Researcher: The site on this flavodoxin family protein mixes small alanines and greasy leucines with charged arginines and glutamates, across helices, strands and a loop. How does a nanobody cover the nonpolar patches while satisfying the charges?

The target sequence is: MANPLHPGPTKTLLIVYHSMTGGTRQMAEAAAHGAAAEPAIRVRLLPAPAAQATDLLDADGYLFGTPENLAAMAGLMKDFFDRTYYPALDQINGRPYATLICAGSDGHNAARQVERIATGWRLKAVADPLIVCTHAQTLETILAPKVIGKD

The starting nanobody is: EVQLVESGGGLVQAGDSLRLSCTASGRFSSLLALAWFRQAPGKEREFVSVINRLIGRTDYADSVRGRFSISADSAKNTVYLQMNSLKPEDTAVYYCAVSYTWSYFGPTRPSEYDHWGQGTQVTVSS

Folding the sequences together gives this model.
Amino acid sequence: MANPLHPGPTKTLLIVYHSMTGGTRQMAEAAAHGAAAEPAIRVRLLPAPAAQATDLLDADGYLFGTPENLAAMAGLMKDFFDRTYYPALDQINGRPYATLICAGSDGHNAARQVERIATGWRLKAVADPLIVCTHAQTLETILAPKVIGKD
Amino acid sequence: EVQLVESGGGLVQAGDSLRLSCTASGRFSSLLALAWFRQAPGKEREFVSVINRLIGRTDYADSVRGRFSISADSAKNTVYLQMNSLKPEDTAVYYCAVSYTWSYFGPTRPSEYDHWGQGTQVTVSS
């Protein structure tokens, strides 16, 4: 789908997230805010329960956002991966991704869990996981261009 | 799921103003584009206006630019369309639509929208 005001290639960034207390939502919204300002980027922002395999197939790059709950990614984010892994398998190889983790203390185990799934899809990590619940404006300037622009 | 309820339609005379409202329920926080479309009898549904929920950027179809104004109230999960200087050509069913997707100037095609309201009739008599 081309925007006639932007004749160059348009790439789609898919942001899939789950949020319990709002921290991950703020991170995901900050990334979407930054991406919306880029003329070459079409952004799609979905809560995990609403995201489907067709969303993965239609996008050129991904941000996966989850809190770390009980030393793991949130259950509804895992549900997204469970529902979409096999339908998307072998069809999204090499596409770039990054991870957003909202954690009170650590976050590395949730990030590792996402990394294992992304590795199974043969996605390409383009940044270290961002593990915090911090200022929204900083996140939008850091992540969205890296996922799409480095592609 | 997201549900949309439009209100504010009615019968008015040319030159009058009318304000449409659309209230969204459900997963409002992920919606990026809030828009109005319209469909006159025998014609295809056409883009009227869009607003980005996060950055506030707006766009308008040329036929309504300068006469219509879109706005949003995040606290009420509501999008508005203020329609001034109405013409008989503005007669249509007006639809609220929302999308999880944003392009640079906003999505203008119906196929880009994920959820639609049932529509509200606006009739402008000459």
């Amino acid at each position: 789908m081309a925007n006639p005001l932007h004749p160059g290639p348009t790439k789609t960034l898919l942001i899939v997230y789950h949020s319990m207390t709002g921290g991950t939502r703020q991170m995901a919204e900050a990334a979407a805010h930054g991406a919306a300002a880029e003329p070459a980027i079409r952004v799609r922002l979905l809560p995990a329960p609403a995201a489907q395999a067709t969303d993965l197939l239609d996008a050129d790059g991904y941000l996966f956002g989850t809190p770390e709950n009980l030393a793991a990614m949130a259950g509804l984010m895992k549900d997204f991966f469970d529902r979409t892994y096999y339908p998307a398998l072998d069809q999204i190889n090499g596409r770039p991704y990054a991870t957003l983790i909202c954690a009170g203390s650590d976050g590395h185990n949730a990030a590792r869990q996402v990394e294992r799934i992304a590795t199974g899809w043969r996605l390409k990590a383009v940044a270290d996981p961002l593990i915090v619940c911090t200022h929204a404006q900083t996140l939008e300037t850091i992540l969205a261009p890296k996922v799409i622009g480095k592609d | 799921e997201v549900q949309l309820v439009e209100s504010g339609g009615g019968l008015v005379q040319a030159g009058d103003s009318l304000r449409l409202s659309c209230t969204a329920s459900g997963r409002f926080s992920s919606l990026l584009a809030l828009a109005w479309f319209r469909q006159a009898p025998g014609k295809e549904r056409e883009f009227v206006s869009v607003i980005n929920r996060l950055i506030g950027r707006t766009d308008y179809a040329d036929s309504v630019r300068g006469r219509f104004s879109i706005s949003a109230d995040s606290a009420k999960n509501t999008v508005y369309l203020q329609m001034n200087s109405l013409k008989p050509e503005d007669t249509a069913v007006y639809y609220c639509a929302v999308s999880y997707t944003w392009s640079y100037f906003g999505p203008t095609r119906p196929s880009e929208y994920d959820h639609w309201g049932q529509g509200t009739q606006v009739t402008v008599s000459s």

Modeller: All structures and effects on binding here are computed, not measured. Numbering runs sequentially along each chain, without an antibody scheme. Substitutions are always in the nanobody, and each candidate is built on and compared with the template, the best design so far.

Researcher: What happens with Tyr100→Trp, Thr101→Asp, Tyr104→Gly and Phe105→Leu in CDR3?

Modeller: They are predicted to weaken binding greatly, leaving no reliable pose. In the template, Tyr100 and Thr101 hydrogen-bond to the target strand at Leu45 and Arg44, while Tyr104 covers target Ala37 to Pro39. Disturbing both regions may be too much.

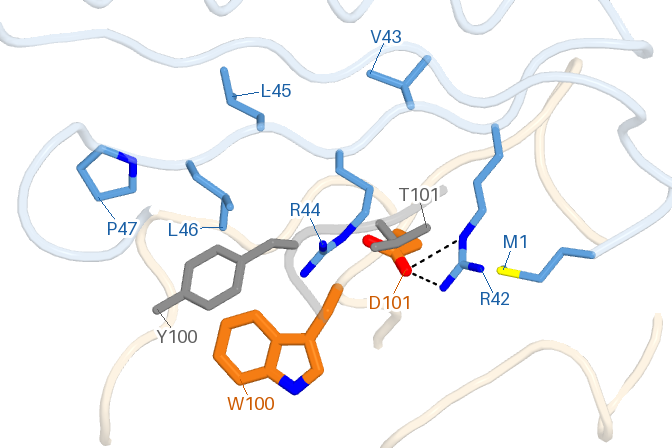
Tyr100→Trp and Thr101→Asp near target Arg42 to Pro47, with old side chains gray, new ones orange and target residues blue. The close-ups each come from a single predicted structure, whose polar contacts are dashed; a bond that most other predictions lack is treated as absent in the text.

Researcher: And Arg27→Lys, Leu54→Phe and Asp114→Arg?

Modeller: The set is computed to be highly unfavorable, with no trustworthy placement. Leu54 in CDR2 normally rests on a target helix, and Asp114 pairs with target Arg44, which another arginine could repel.

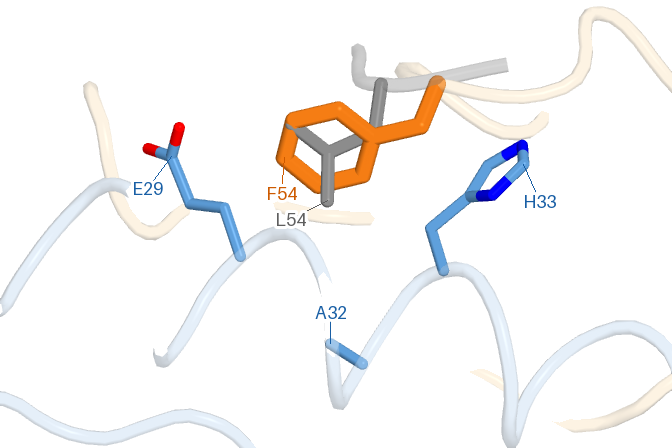
Leu54→Phe beside target Glu29, Ala32 and His33.

Researcher: What about Ser29→Val with Arg57→Tyr?

Modeller: The pair is predicted to be harmless, but no improvement, so the template stays. Position 29 only grazes the target, and 57 has no lasting contact either way. Elsewhere, some packing is traded and Arg53 loses its salt bridge to target Glu29.

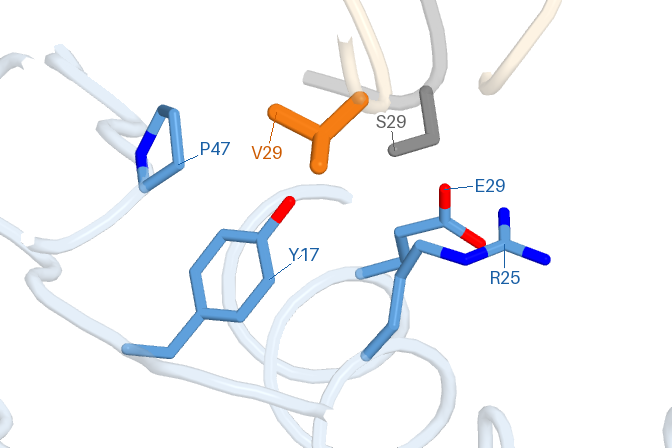
Ser29→Val near target Tyr17, Arg25 and Glu29.

Researcher: How do Ile55→Asn, Thr101→Asp, Tyr104→Asp and Phe105→Leu fare?

Modeller: They are predicted to destabilize the complex severely. Asp101 forms a salt bridge with target Arg42, but the pose shifts and positions 55, 104 and 105 all let go. The charge pair apparently cannot repay the lost packing.

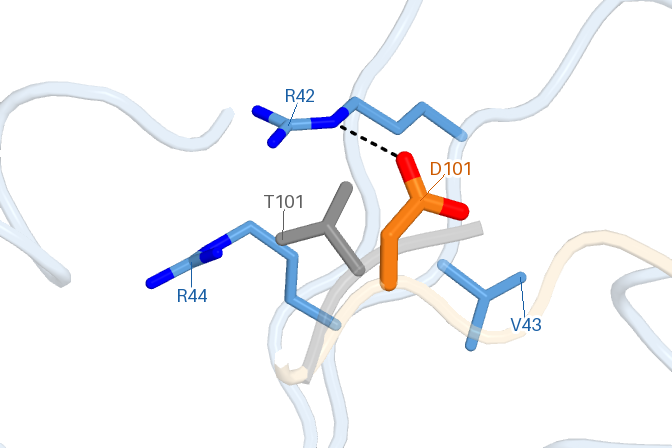
Thr101→Asp beside target Arg42, Val43 and Arg44.

Researcher: Consider Arg27→Met, Ser29→Arg, Leu32→Ala and Phe105→Gln.

Modeller: These are predicted to diminish binding sharply. Met27 reaches target Pro47, but shortening the nanobody's Leu32 abandons target Val43 and Leu45, and Gln105 leaves target Leu5. The new Arg29 also approaches target Arg25, a likely repulsion.

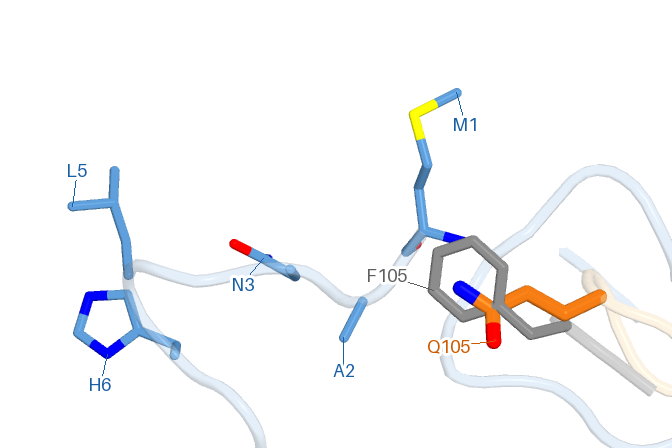
Phe105→Gln near target Ala2 and Leu5.

Researcher: What of Arg53→Asn, Ile55→Val and Tyr104→Leu?

Modeller: Together they are predicted to be very harmful, and the docking becomes uncertain. Asparagine cannot reproduce the salt bridge to target Glu29, and the smaller side chains may cover target His33 and the Pro39 loop less well.

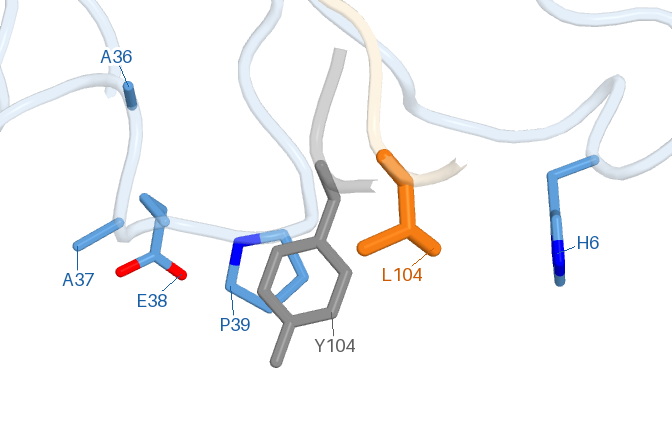
Tyr104→Leu beside target Ala37, Glu38 and Pro39.

Researcher: And Arg27→Leu, Leu54→Ile and Asp114→Leu?

Modeller: This combination is computed to be strongly unfavorable, without a dependable pose. Leucine at 114 cannot pair with target Arg44, and isoleucine, branching nearer the backbone, may fit the target helix differently from Leu54.

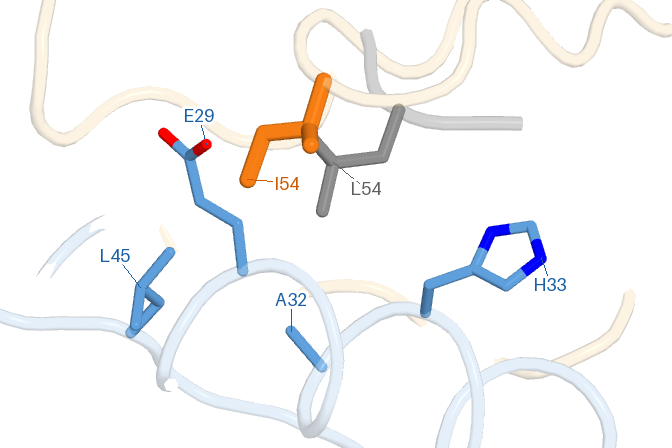
Leu54→Ile near target Glu29, Ala32 and His33.

Researcher: What comes of Arg27→His, Phe28→Tyr, Ile55→Leu and Thr101→Ser?

Modeller: They are predicted to strengthen binding, and all enter the template. His27 gains target Pro47, while Tyr28 stays clear. Leu55 extends the packing from target His33 to Ala36. Ser101 hydrogen-bonds to target Arg42 as well as Arg44, perhaps because shedding a methyl frees its hydroxyl. Phe105 leaves target Leu5. No single substitution can take the credit.

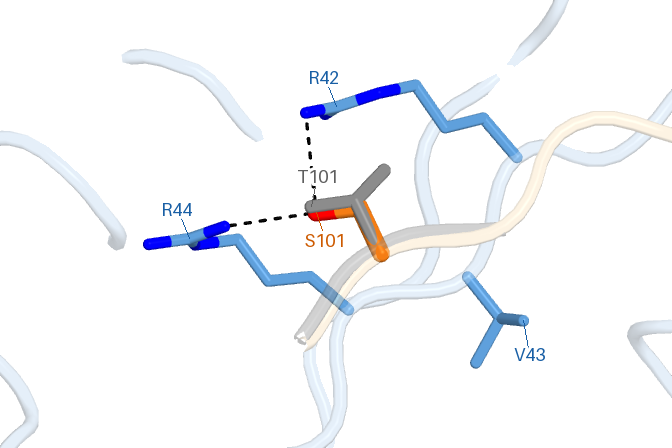
Thr101→Ser beside target Arg42, Val43 and Arg44.

Researcher: How about Ser30→Gly, Leu54→Asn, Leu55→Gln and Tyr100→Leu?

Modeller: This candidate is predicted to weaken binding drastically, and its position is unresolved. Glycine lacks Ser30's hydroxyl for target Tyr17, and polar amides probably suit target Ala32 and Ala36 less than the leucines do.

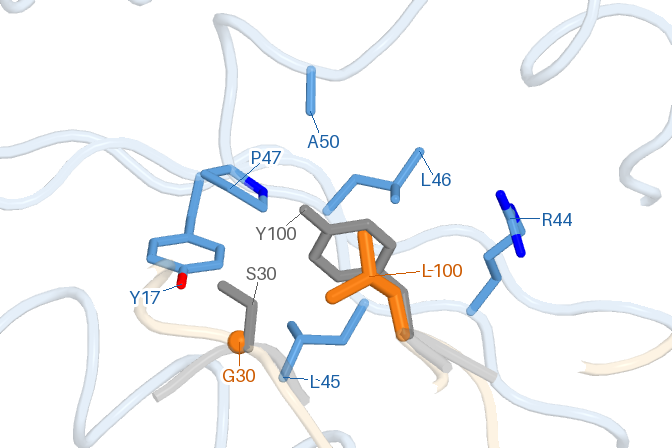
Tyr100→Leu and Ser30→Gly near target Tyr17 and Arg44 to Pro47.

Researcher: And Arg53→Met with Tyr104→Phe?

Modeller: That pairing is predicted to diminish binding. Phe104 still covers the target's Pro39 loop, but neutral Met53 loses target Glu29, and Ser30 slips off target Pro47. The missing salt bridge may contribute, although an earlier candidate tolerates its loss.

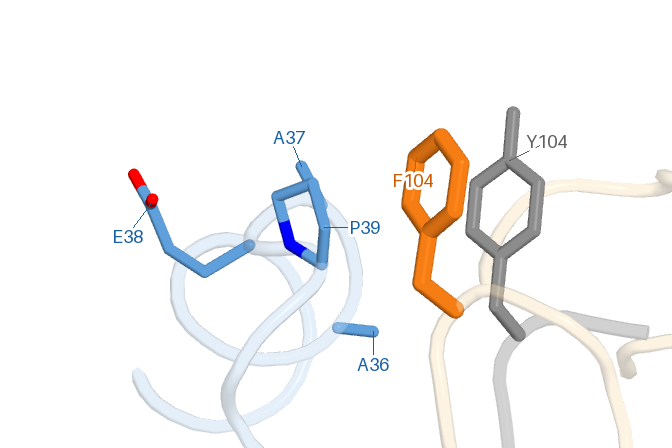
Tyr104→Phe beside target Ala37, Glu38 and Pro39.

Researcher: Take Ser29→Phe, Asn52→Leu, Leu54→Phe and Ser101→Asp.

Modeller: They are predicted to destabilize the complex greatly. Asp101 swaps serine's hydrogen bonds for a salt bridge to target Arg42, Phe54 only brushes target His33, and Phe29 leaves target Arg25. The pose shifts, pulling Ser30 off target Tyr17.

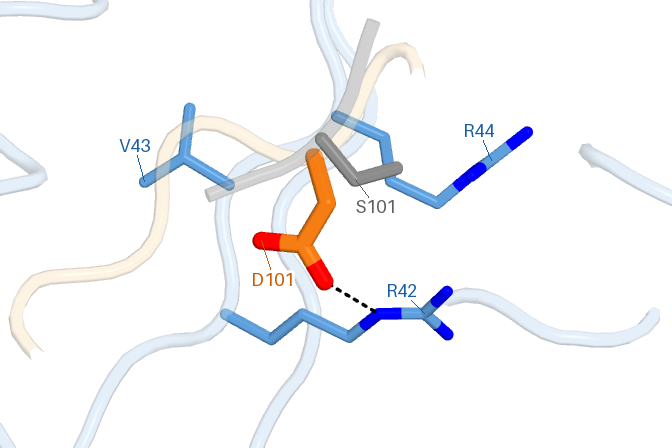
Ser101→Asp near target Arg42 and Arg44.

Researcher: What do Ser30→Leu, Ser103→Gly and Tyr104→Lys do?

Modeller: They are computed to be very unfavorable, yielding no credible arrangement. Leu30 cannot keep the hydrogen bond to target Tyr17, glycine may loosen CDR3, and lysine puts a charge where a ring covers target Ala37 and Pro39.

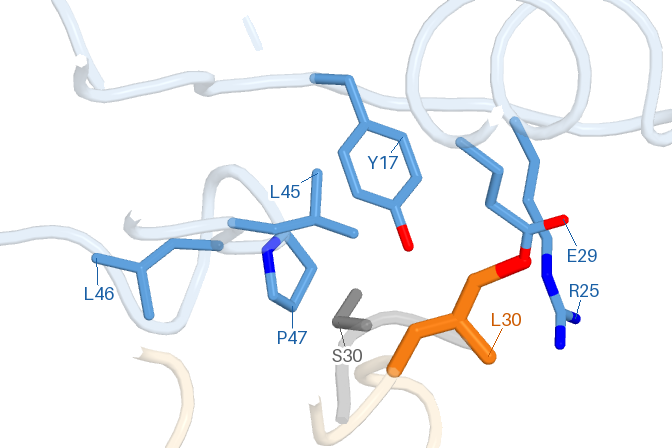
Ser30→Leu near target Tyr17, Leu45 and Pro47.

Researcher: And Leu31→Phe, Tyr104→Ile and Pro107→Met?

Modeller: The trio is predicted to boost binding and is carried forward. Ile104 retains only target Pro39, and positions 31 and 107 remain out of contact. Elsewhere, Ser30 leaves target Leu45, while Ser103 packs against target Arg42 and Glu112 forms a salt bridge with it. CDR3 may settle differently, but the substitutions' own contacts do not explain the gain.

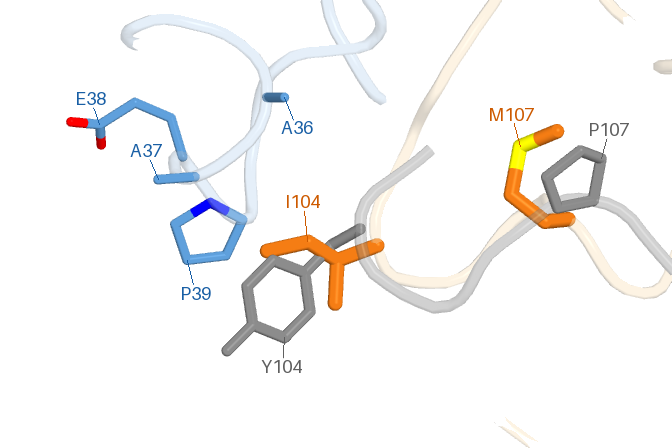
Tyr104→Ile and Pro107→Met, with target Ala36 to Pro39.

Researcher: What about Leu54→Ser, Ser101→Asn and Ile104→Val?

Modeller: They are predicted to be highly harmful, with no settled pose. Serine offers little to replace Leu54's packing on the target helix, and asparagine may not fit Ser101's place by target Arg42 and Arg44.

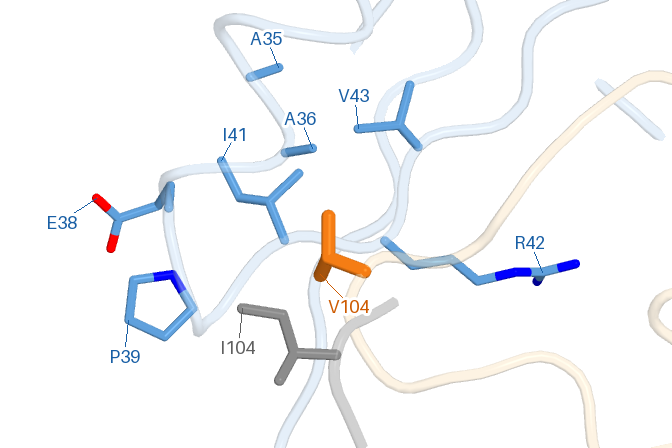
Ile104→Val near target Ala36, Glu38 and Pro39.

Researcher: And Arg53→Lys, Leu54→Asn and Ile104→Val?

Modeller: These are predicted to weaken binding steeply. Val104 keeps target Pro39, but Lys53 misses target Glu29 despite its charge, Asn54 leaves the helix, and Leu55 loses target Ala36. That points to CDR2 as the likelier cause.

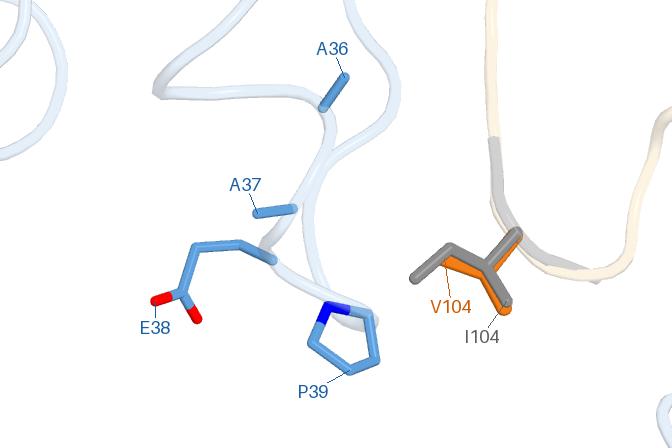
Ile104→Val beside target Ala36 to Pro39.

Researcher: Consider Ser29→Arg, Leu55→Trp, Tyr100→Phe and Glu112→Asp.

Modeller: The group is computed to be deeply unfavorable, and the binding geometry is left in doubt. Tryptophan may crowd target His33 and Ala36, the shorter Asp112 may miss target Arg42, and Arg29 could repel target Arg25. Phe100's share is unclear.

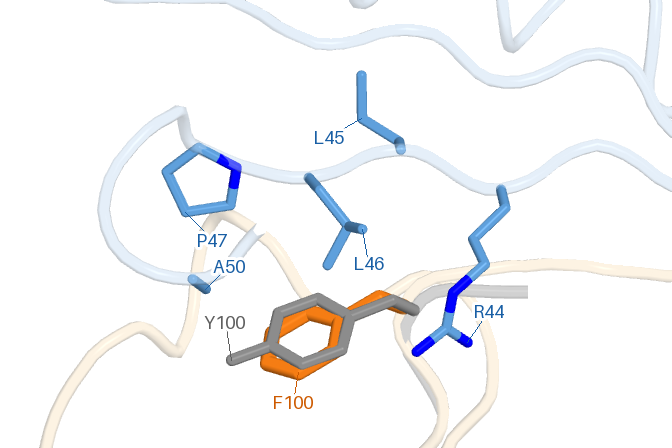
Tyr100→Phe near target Arg44 to Pro47, with the variant overlaid on the template's pose.

Researcher: How do Ser29→Thr and Ser30→Glu fare?

Modeller: They are predicted to be helpful, and both join the template. Thr29 makes no lasting contact. Glu30 gives up target Tyr17 and Pro47 for a salt bridge with target Arg25, while Tyr28 gains target Pro49. The new pairing plausibly outweighs the like charges now nearby: Glu30 with target Glu29, and Arg53 with target Arg25.

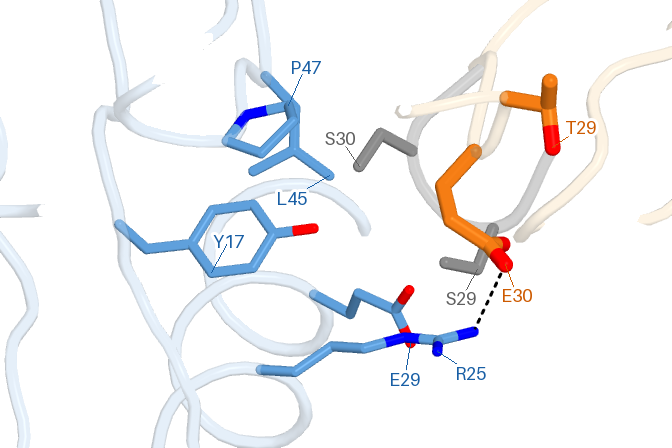
Ser30→Glu and Ser29→Thr near target Tyr17, Arg25 and Glu29.

Researcher: And Tyr100→Val, Ser101→Thr, Trp102→Arg and Ser103→Asn?

Modeller: They are predicted to destabilize the complex severely, and the nanobody docks differently. Arg102 pairs with target Asp55 and Asn103 hydrogen-bonds to target Leu45. However, the backbone bonds from positions 100 and 102 to target Leu45 and Val43 disappear, suggesting that this stretch sets the pose.

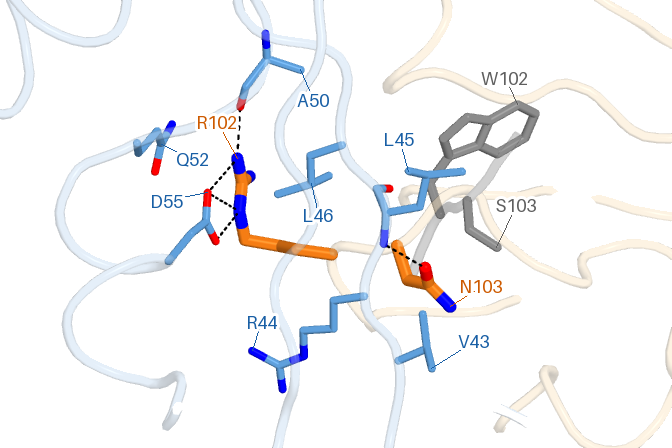
Trp102→Arg and Ser103→Asn near target Arg44, Leu45 and Asp55, with the old binder overlaid on the new pose.

Researcher: Which design is best overall, and what does this target want?

Modeller: The template that gains Thr29 and Glu30 is best. It also carries His27, Tyr28, Phe31, Leu55, Ser101, Ile104 and Met107, and is predicted to bind far more strongly than the start, with a confidently modelled interface.

Its sequence is: EVQLVESGGGLVQAGDSLRLSCTASGHYTEFLALAWFRQAPGKEREFVSVINRLLGRTDYADSVRGRFSISADSAKNTVYLQMNSLKPEDTAVYYCAVSYSWSIFGMTRPSEYDHWGQGTQVTVSS

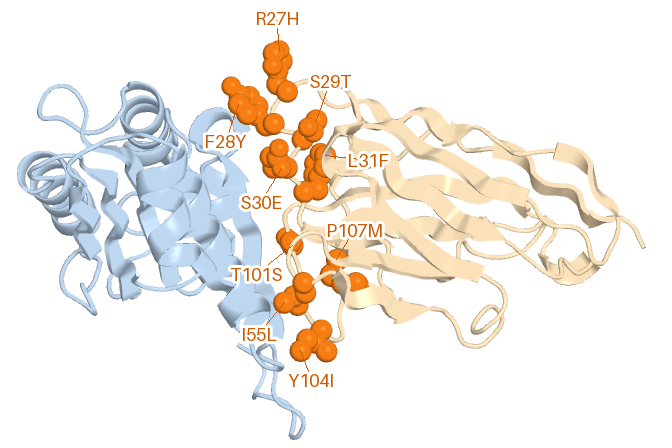
The whole final complex, with the target pale blue, the binder pale orange and side chains differing from the start as orange spheres.

Modeller: The predictions favor a CDR3 laid along the target strand, with Tyr100 and Trp102 making backbone hydrogen bonds and packing their rings on target Leu46 and Ala36. Between them, a small hydroxyl at 101 suits target Arg42 and Arg44, which also pair with Glu112 and Asp114.

On the helices, they favor leucines at 54 and 55 over target Ala32, His33 and Ala36, Arg53 facing target Glu29, and Glu30 facing target Arg25. Nonpolar packing completes the interface: Leu32 on target Val43 and Leu45, Tyr28 on target Pro47 and Pro49, and Ile104 on target Pro39.

Since substitutions come in groups, the warnings are inferences. The predictions argue against replacing Leu54 or Tyr100, putting polar or very bulky residues at 55, aspartate at 101 or charge at 104, and removing the acids that meet the target's arginines.